The binder covers an exposed β-strand edge and the neighbouring helix of its target, a dodecin domain-containing protein.

Target sequence: MSGTVARITHISARSDTSFEDAVKIGVERAASTLRNVSGAWVKEQKVDIVDGRITTWQVVLEITFVLE

Starting minibinder, 94 residues: DSSNLIMMVQAASAKPGEEISKEGDNLLRIWIFRRVGDKVEKVAMYNYPNVSKAEIEDKVNDVAKKYGLEAEIPEDISLDGSDNEAMKKGFYSQ

Predicted complex (target, then binder):
Amino acid sequence: MSGTVARITHISARSDTSFEDAVKIGVERAASTLRNVSGAWVKEQKVDIVDGRITTWQVVLEITFVLE
Amino acid sequence: DSSNLIMMVQAASAKPGEEISKEGDNLLRIWIFRRVGDKVEKVAMYNYPNVSKAEIEDKVNDVAKKYGLEAEIPEDISLDGSDNEAMKKGFYSQ
């Protein structure tokens, strides 16, 4: 398919609750700023650990969308 | 209306901290979200617990087609920066 251009941007997000919540926050941020988002990939996931407990869940999402 | 749908993909080796395997032993999770105002709702989630790298690409394309979406498959589908203890706990604590 010639003439189709994919754009890539990265969004990072953090949650004090869970990895799924961090993902949802990141997708919501992308959706609020970009109108043509159709997909995202998790490129990084990290946690902060204090005293053997996870305190923060962090993700970096690679947001891909197509301009027509 | 697919214009409000977003597909989110997570793929990783079943062995924490290892790269995506060509032969199998990878985990694949695909979420479909719907945009509702400035929020999103989870519409569906697909889990594939033992897939090859090629199957990851096939499943992502199949799900995208099902929802009328076009997906751009990254050339590097492995998680980045991935070998520290924090990453291992993050994936398996979901």

All structures and binding effects here are computed rather than measured, and may be mistaken.

Binder Met7 and Val9, in the first strand, pair backbone to backbone with target Ser38, Ala40 and Val42. The second and third strands face the target helix, while a long binder loop runs past target Trp41 and Lys43. Each step alters the incumbent, the best design so far, and only improvements carry forward.

## Step 1: p.Pro74Asp and p.Ser78Thr

In the binder loop, Pro74 rests against target Trp41 and Ser78 grazes target Lys43. Together these changes lower predicted affinity. No reliable pose emerges; a carboxylate probably suits the indole poorly, though neither change is tested alone.

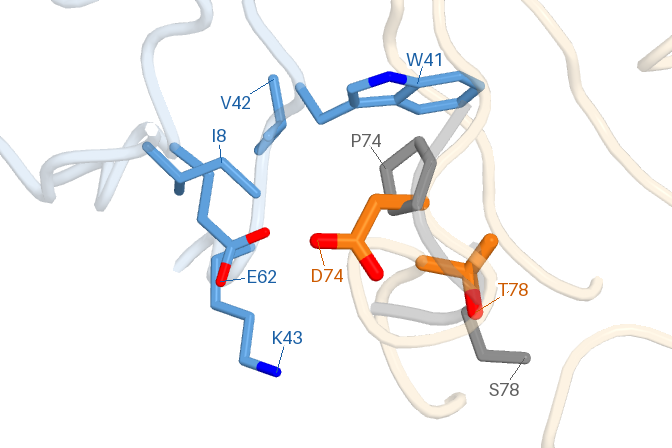
The changes p.Pro74Asp and p.Ser78Thr near target Trp41 and Lys43, with old side chains gray, new ones orange and target residues blue. Dashes in these pictures mark polar contacts in a single prediction; the text goes by what most predictions agree on, which may be fewer bonds.

## Step 2: p.Pro74Met and p.Ala86Ile

The same proline changes alongside Ala86, which brushes target Val47 from the binder's second helix. The pair makes the modelled binder far less sticky, with no dependable pose. Losing proline's rigidity or crowding position 86 could be responsible.

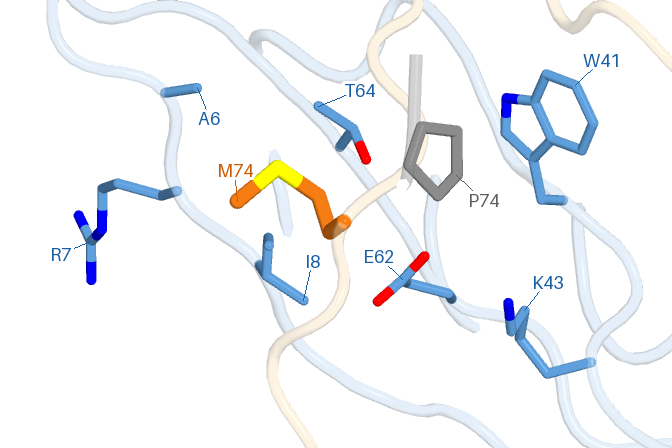
The change p.Pro74Met, overlaid on the earlier pose, near target Trp41.

## Step 3: p.Met8Val

Met8, in the binder's first strand, lies against target Val23, Val27, Ala40 and Val42. What follows from the change is a large predicted enhancement, and this variant becomes the incumbent. Val8 touches only target Val23 and Ala40. A compact, β-branched residue likely fits better and steadies the pairing strand.

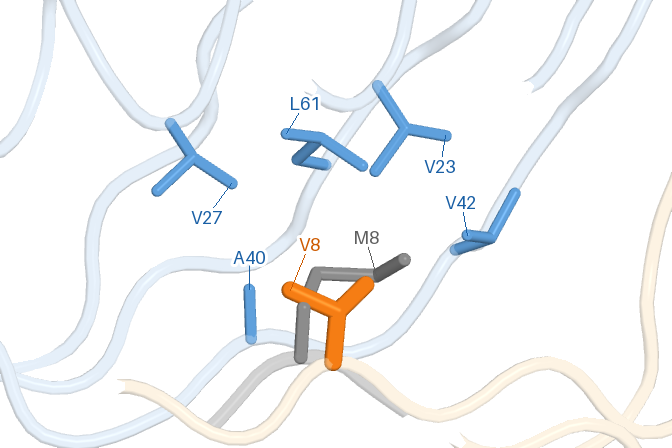
The change p.Met8Val among target Val23, Val27, Ala40 and Val42.

## Step 4: p.Ala11Leu and p.Phe33Arg

Binder Ala11 skims target Trp41, while second-strand Phe33 leans on target Val23 and Lys24. In predicted binding, the pair falls far behind the incumbent. The binder cannot be placed reliably; charge against the helix's nonpolar surface is one suspect, leucine's bulk another.

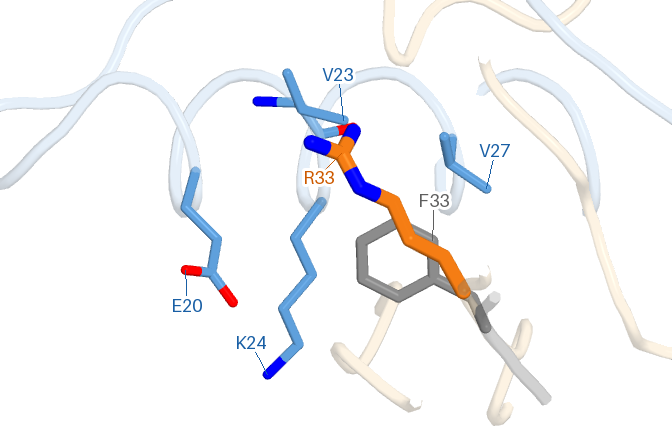
The change p.Phe33Arg, overlaid on the earlier pose, near target Val23 and Lys24.

## Step 5: p.Phe33Asn

Now the ring covering target Val23 and Lys24 is replaced alone. This sharply lowers predicted affinity and leaves the pose uncertain. Both polar replacements tried here are consistent with the helix needing hydrophobic cover.

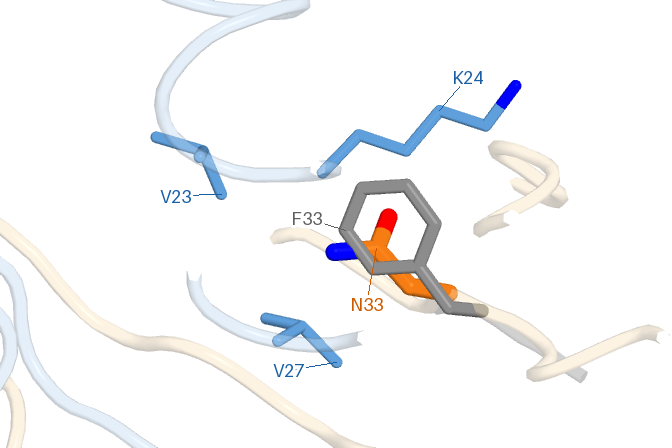
The change p.Phe33Asn, overlaid on the earlier pose, near target Val23, Lys24 and Val27.

## Step 6: p.Pro74Ile and p.Leu79Val

Binder Pro74 meets target Trp41, and Leu79 lies along target Val42 through Gln45. These loop changes render the binder far less sticky in the prediction, with no trustworthy pose. Every variant lacking Pro74 fares worse, suggesting that its ring shapes the loop, but each carries a second change.

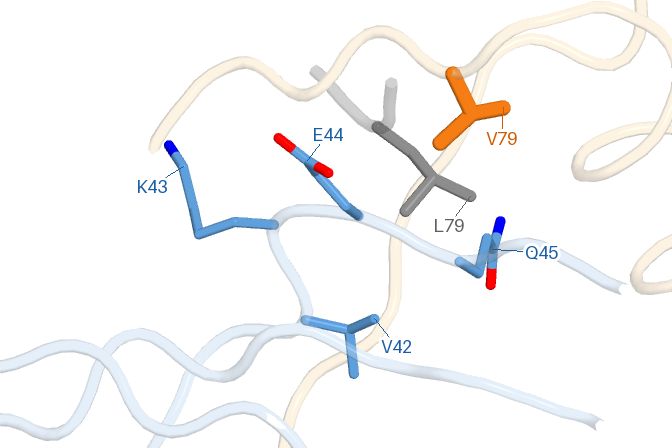
The change p.Leu79Val beside target Val42 through Gln45.

## Step 7: p.Gly90Asp

Gly90, in the binder's second helix, has no consistent target contact. The change brings a predicted enhancement and is kept. Asp90 rests on target Phe19, and binder Gln10, Ala11 and Asp83 gain contacts with target Gln45. Binder Glu72 loses target Thr64, and binder Asp80 its backbone bond to target Lys43. Replacing flexible glycine may help seat this helix.

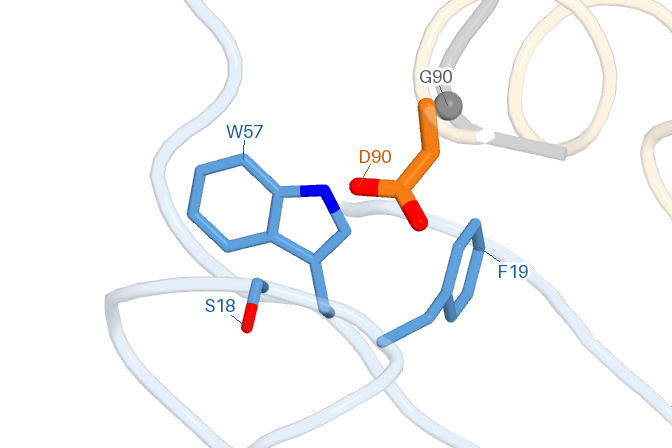
The change p.Gly90Asp near target Ser18, Phe19 and Trp57.

## Step 8: p.Leu79Lys

Binder Leu79 now sits against target Lys43. For predicted binding, the change is neither gain nor loss. Lys79 bonds backbone to backbone with target Lys43 and touches target Glu44, so leucine itself seems dispensable.

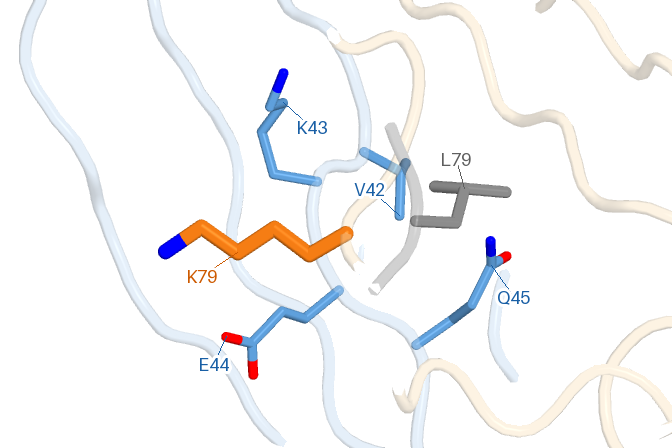
The change p.Leu79Lys beside target Lys43 and Glu44.

## Step 9: p.Lys39His

Lys39, in the binder's third strand, lies against target Glu28. The change leaves predicted affinity about the same. His39 scarcely reaches that glutamate, suggesting the contact contributes little.

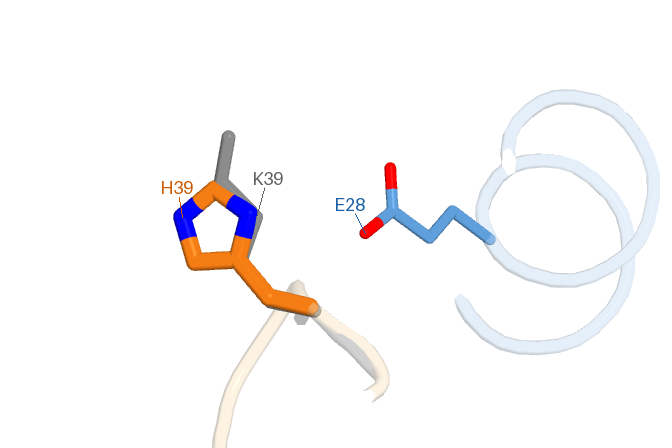
The change p.Lys39His beside target Glu28.

## Step 10: p.Ile77Val

Ile77 is among the binder loop residues surrounding target Trp41. Shortening it makes the modelled binder no more or less sticky. Val77 still meets the indole, probably making the lost carbon unimportant, and binder Glu72 regains target Thr64.

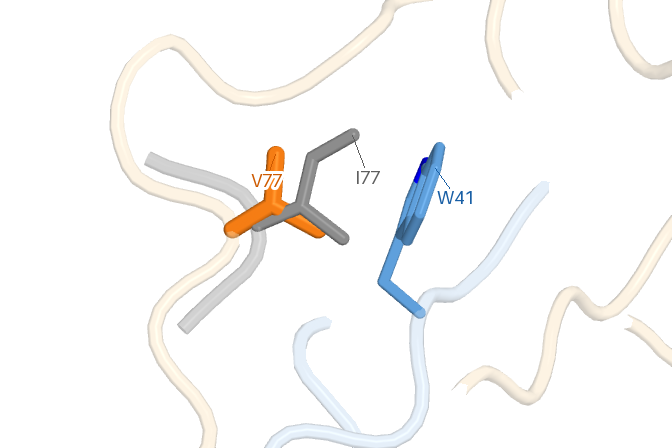
The change p.Ile77Val beside target Trp41.

## Step 11: p.Val9Phe and p.Trp31Asn

Binder Val9 pairs with the target strand and touches its Trp41; second-strand Trp31 covers target Glu20 and Val23. The predicted consequence is impaired binding. Phe9 preserves valine's contacts, but Asn31 makes no lasting contact, and binder Val60 and Glu72 lose target Trp41 amid other shifts. Uncovering the helix or crowding the indole could each explain it.

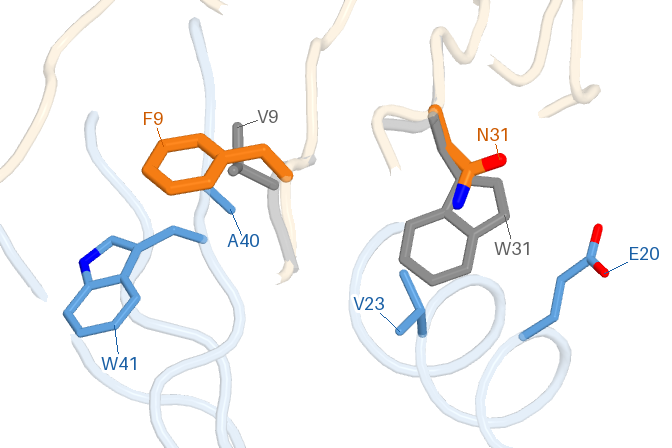
The changes p.Val9Phe and p.Trp31Asn near target Glu20, Val23, Ala40 and Trp41.

## Step 12: p.Lys39Arg and p.Leu79Asp

Binder Lys39 and Leu79 touch target Glu28 and Lys43, respectively. In predicted binding, the pair is level with the incumbent. Arg39 retains its partner, Asp79 approaches the like-charged target Glu44, and binder Trp31 gains a hydrogen bond to target Glu20. Any repulsion appears small or offset.

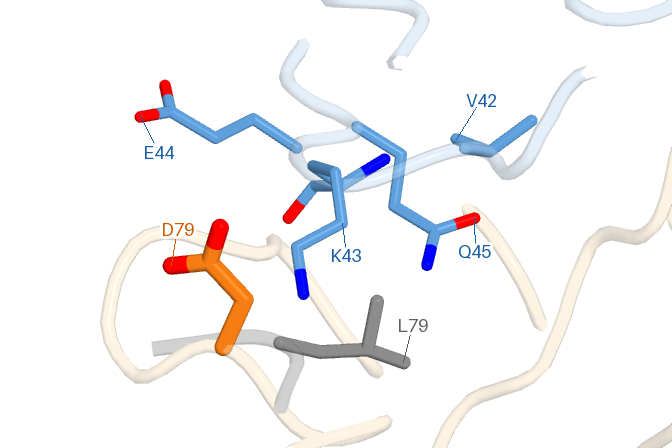
The change p.Leu79Asp beside target Lys43 and Glu44.

## Step 13: p.Lys42Arg

Lys42, in the binder's third strand, forms a salt bridge with target Glu20. The change keeps computed affinity essentially steady. Arg42 preserves the bridge, so either cation apparently serves; binder Trp31 again hydrogen-bonds to that glutamate.

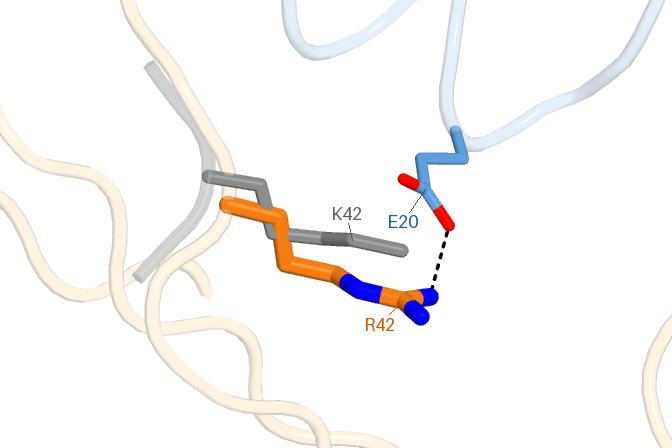
The change p.Lys42Arg beside target Glu20.

## Step 14: p.Ile77Leu and p.Gln94Val

Binder Ile77 contacts target Trp41, and terminal Gln94 just reaches target Glu20. The pair leaves the binder about as sticky in the prediction. Leu77 keeps the indole covered, which may suffice. Val94 has no settled partner, and binder Asp76 and Leu79 lose target Lys43.

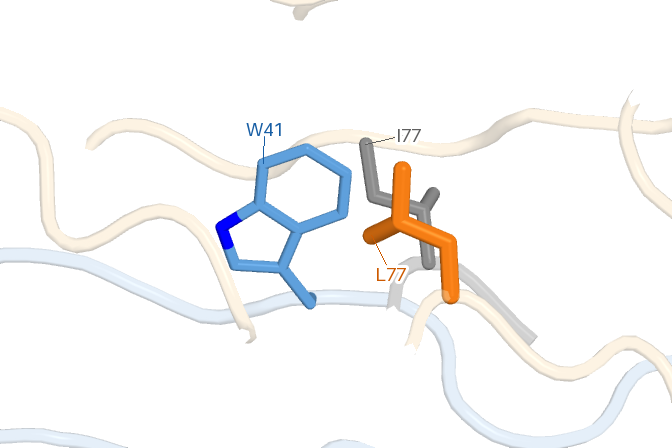
The change p.Ile77Leu beside target Trp41.

## Step 15: p.Glu72His and p.Ser78Trp

In the binder loop, Glu72 makes a backbone hydrogen bond to target Trp41, and Ser78 grazes target Lys43. Predicted binding is enhanced, and both changes join the incumbent. His72 keeps that bond and meets target Thr64. Binder Trp78 and Asp80 gain backbone bonds to target Lys43, and binder Trp31 bonds to target Glu20. The loop may sit better, though neither change can be credited alone.

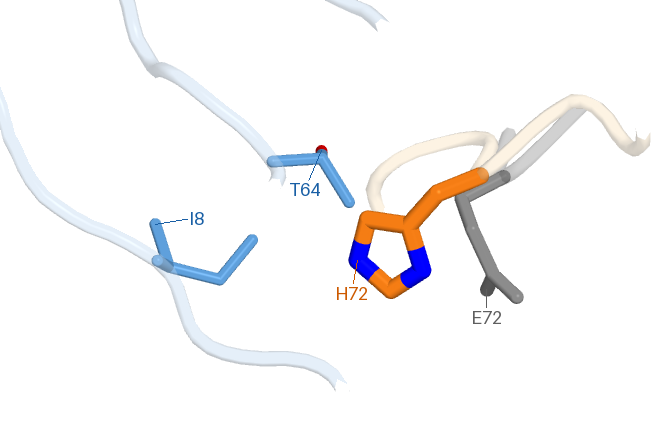
The change p.Glu72His near target Ile8 and Thr64.

## Step 16: p.Val40Asp

Val40, in the binder's third strand, nestles among target Lys24, Val27 and Glu28, its backbone bonding to the last. For predicted binding, the change is a large step backward. The binder adopts a different pose, with Asp40 forming a salt bridge to target Arg29. Presumably the original site cannot accommodate a buried carboxylate beside a glutamate.

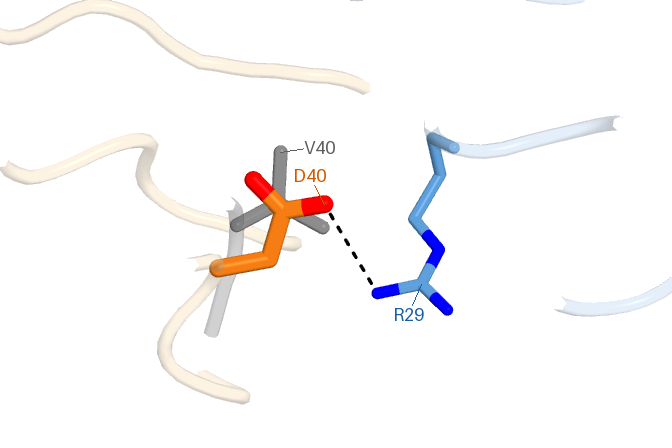
The change p.Val40Asp near target Arg29, with the old binder overlaid on the new pose.

## Step 17: p.Arg35Asn and p.Asp76Asn

Binder Arg35 touches target Ala31 and hydrogen-bonds to its backbone; binder Asp76 bonds through its own backbone to target Lys43. The pair leaves predicted affinity roughly unchanged. Asn76 keeps its bond, Asn35 hardly reaches the alanine, and binder Lys39 and Asp80 lose their contacts. The lost interactions seem peripheral.

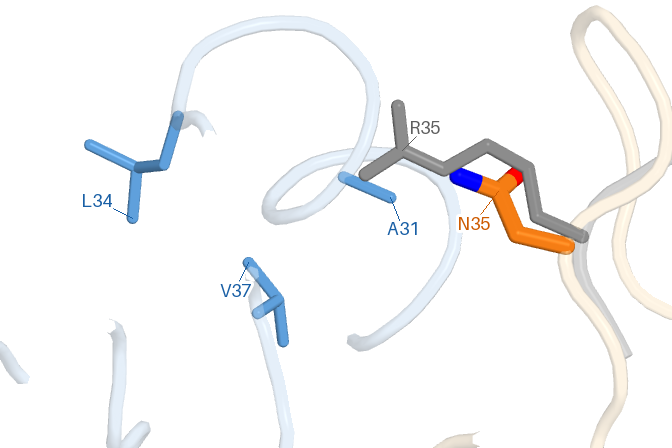
The change p.Arg35Asn near target Ala31, Leu34 and Val37.

## Step 18: p.Asp80Glu

Asp80, in the binder loop, pairs backbone to backbone with target Lys43. Lengthening it renders the modelled binder neither more nor less sticky. Glu80 merely brushes target Glu44, again suggesting that this bond is expendable.

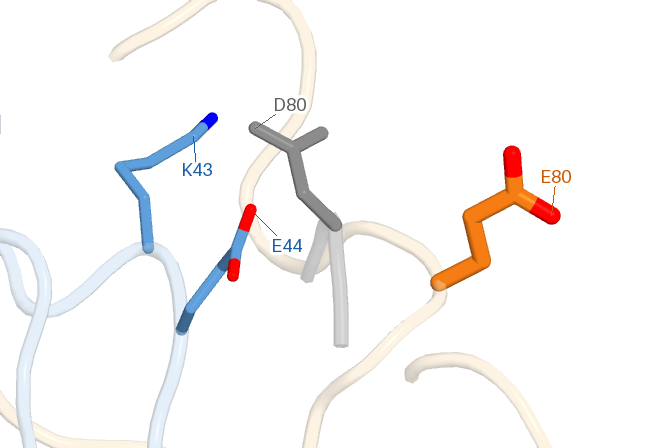
The change p.Asp80Glu beside target Lys43 and Glu44.

## What this target wants

The best design carries p.Met8Val, p.Glu72His, p.Ser78Trp and p.Gly90Asp. It is predicted to bind far better than the start, with a confidently modelled interface.

Final sequence: DSSNLIMVVQAASAKPGEEISKEGDNLLRIWIFRRVGDKVEKVAMYNYPNVSKAEIEDKVNDVAKKYGLEAHIPEDIWLDGSDNEAMKKDFYSQ

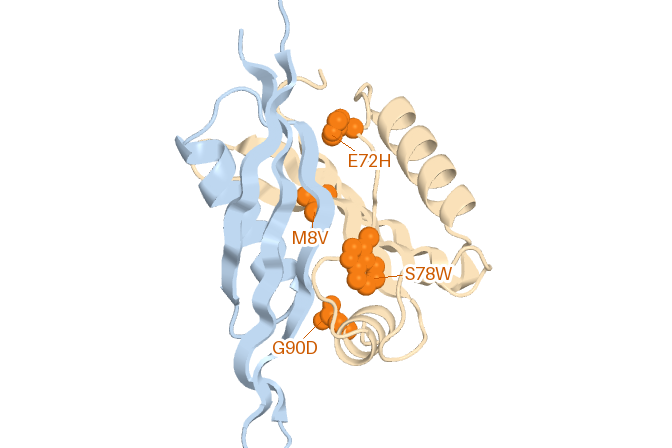
The final complex, with the target pale blue, the binder pale orange and side chains differing from the start as orange spheres.

The predictions favor a binder strand paired to the target's edge through positions 7 and 9, with compact valine rather than methionine at 8. Against the target helix they favor hydrophobic cover from binder Phe33 and Val40, and possibly Trp31. Around target Trp41 they favor nonpolar loop residues: probably proline at binder position 74, and an aliphatic side chain at 77.

Aspartate is preferred to glycine at binder position 90, and His72 with Trp78 is favored as a pair. Binder positions 35, 39, 76, 79 and 80 appear more forgiving, and 42 accepts either lysine or arginine. The clearest thing to avoid, by these predictions, is a polar or charged side chain at binder position 33 or 40, facing the nonpolar surface of the target helix.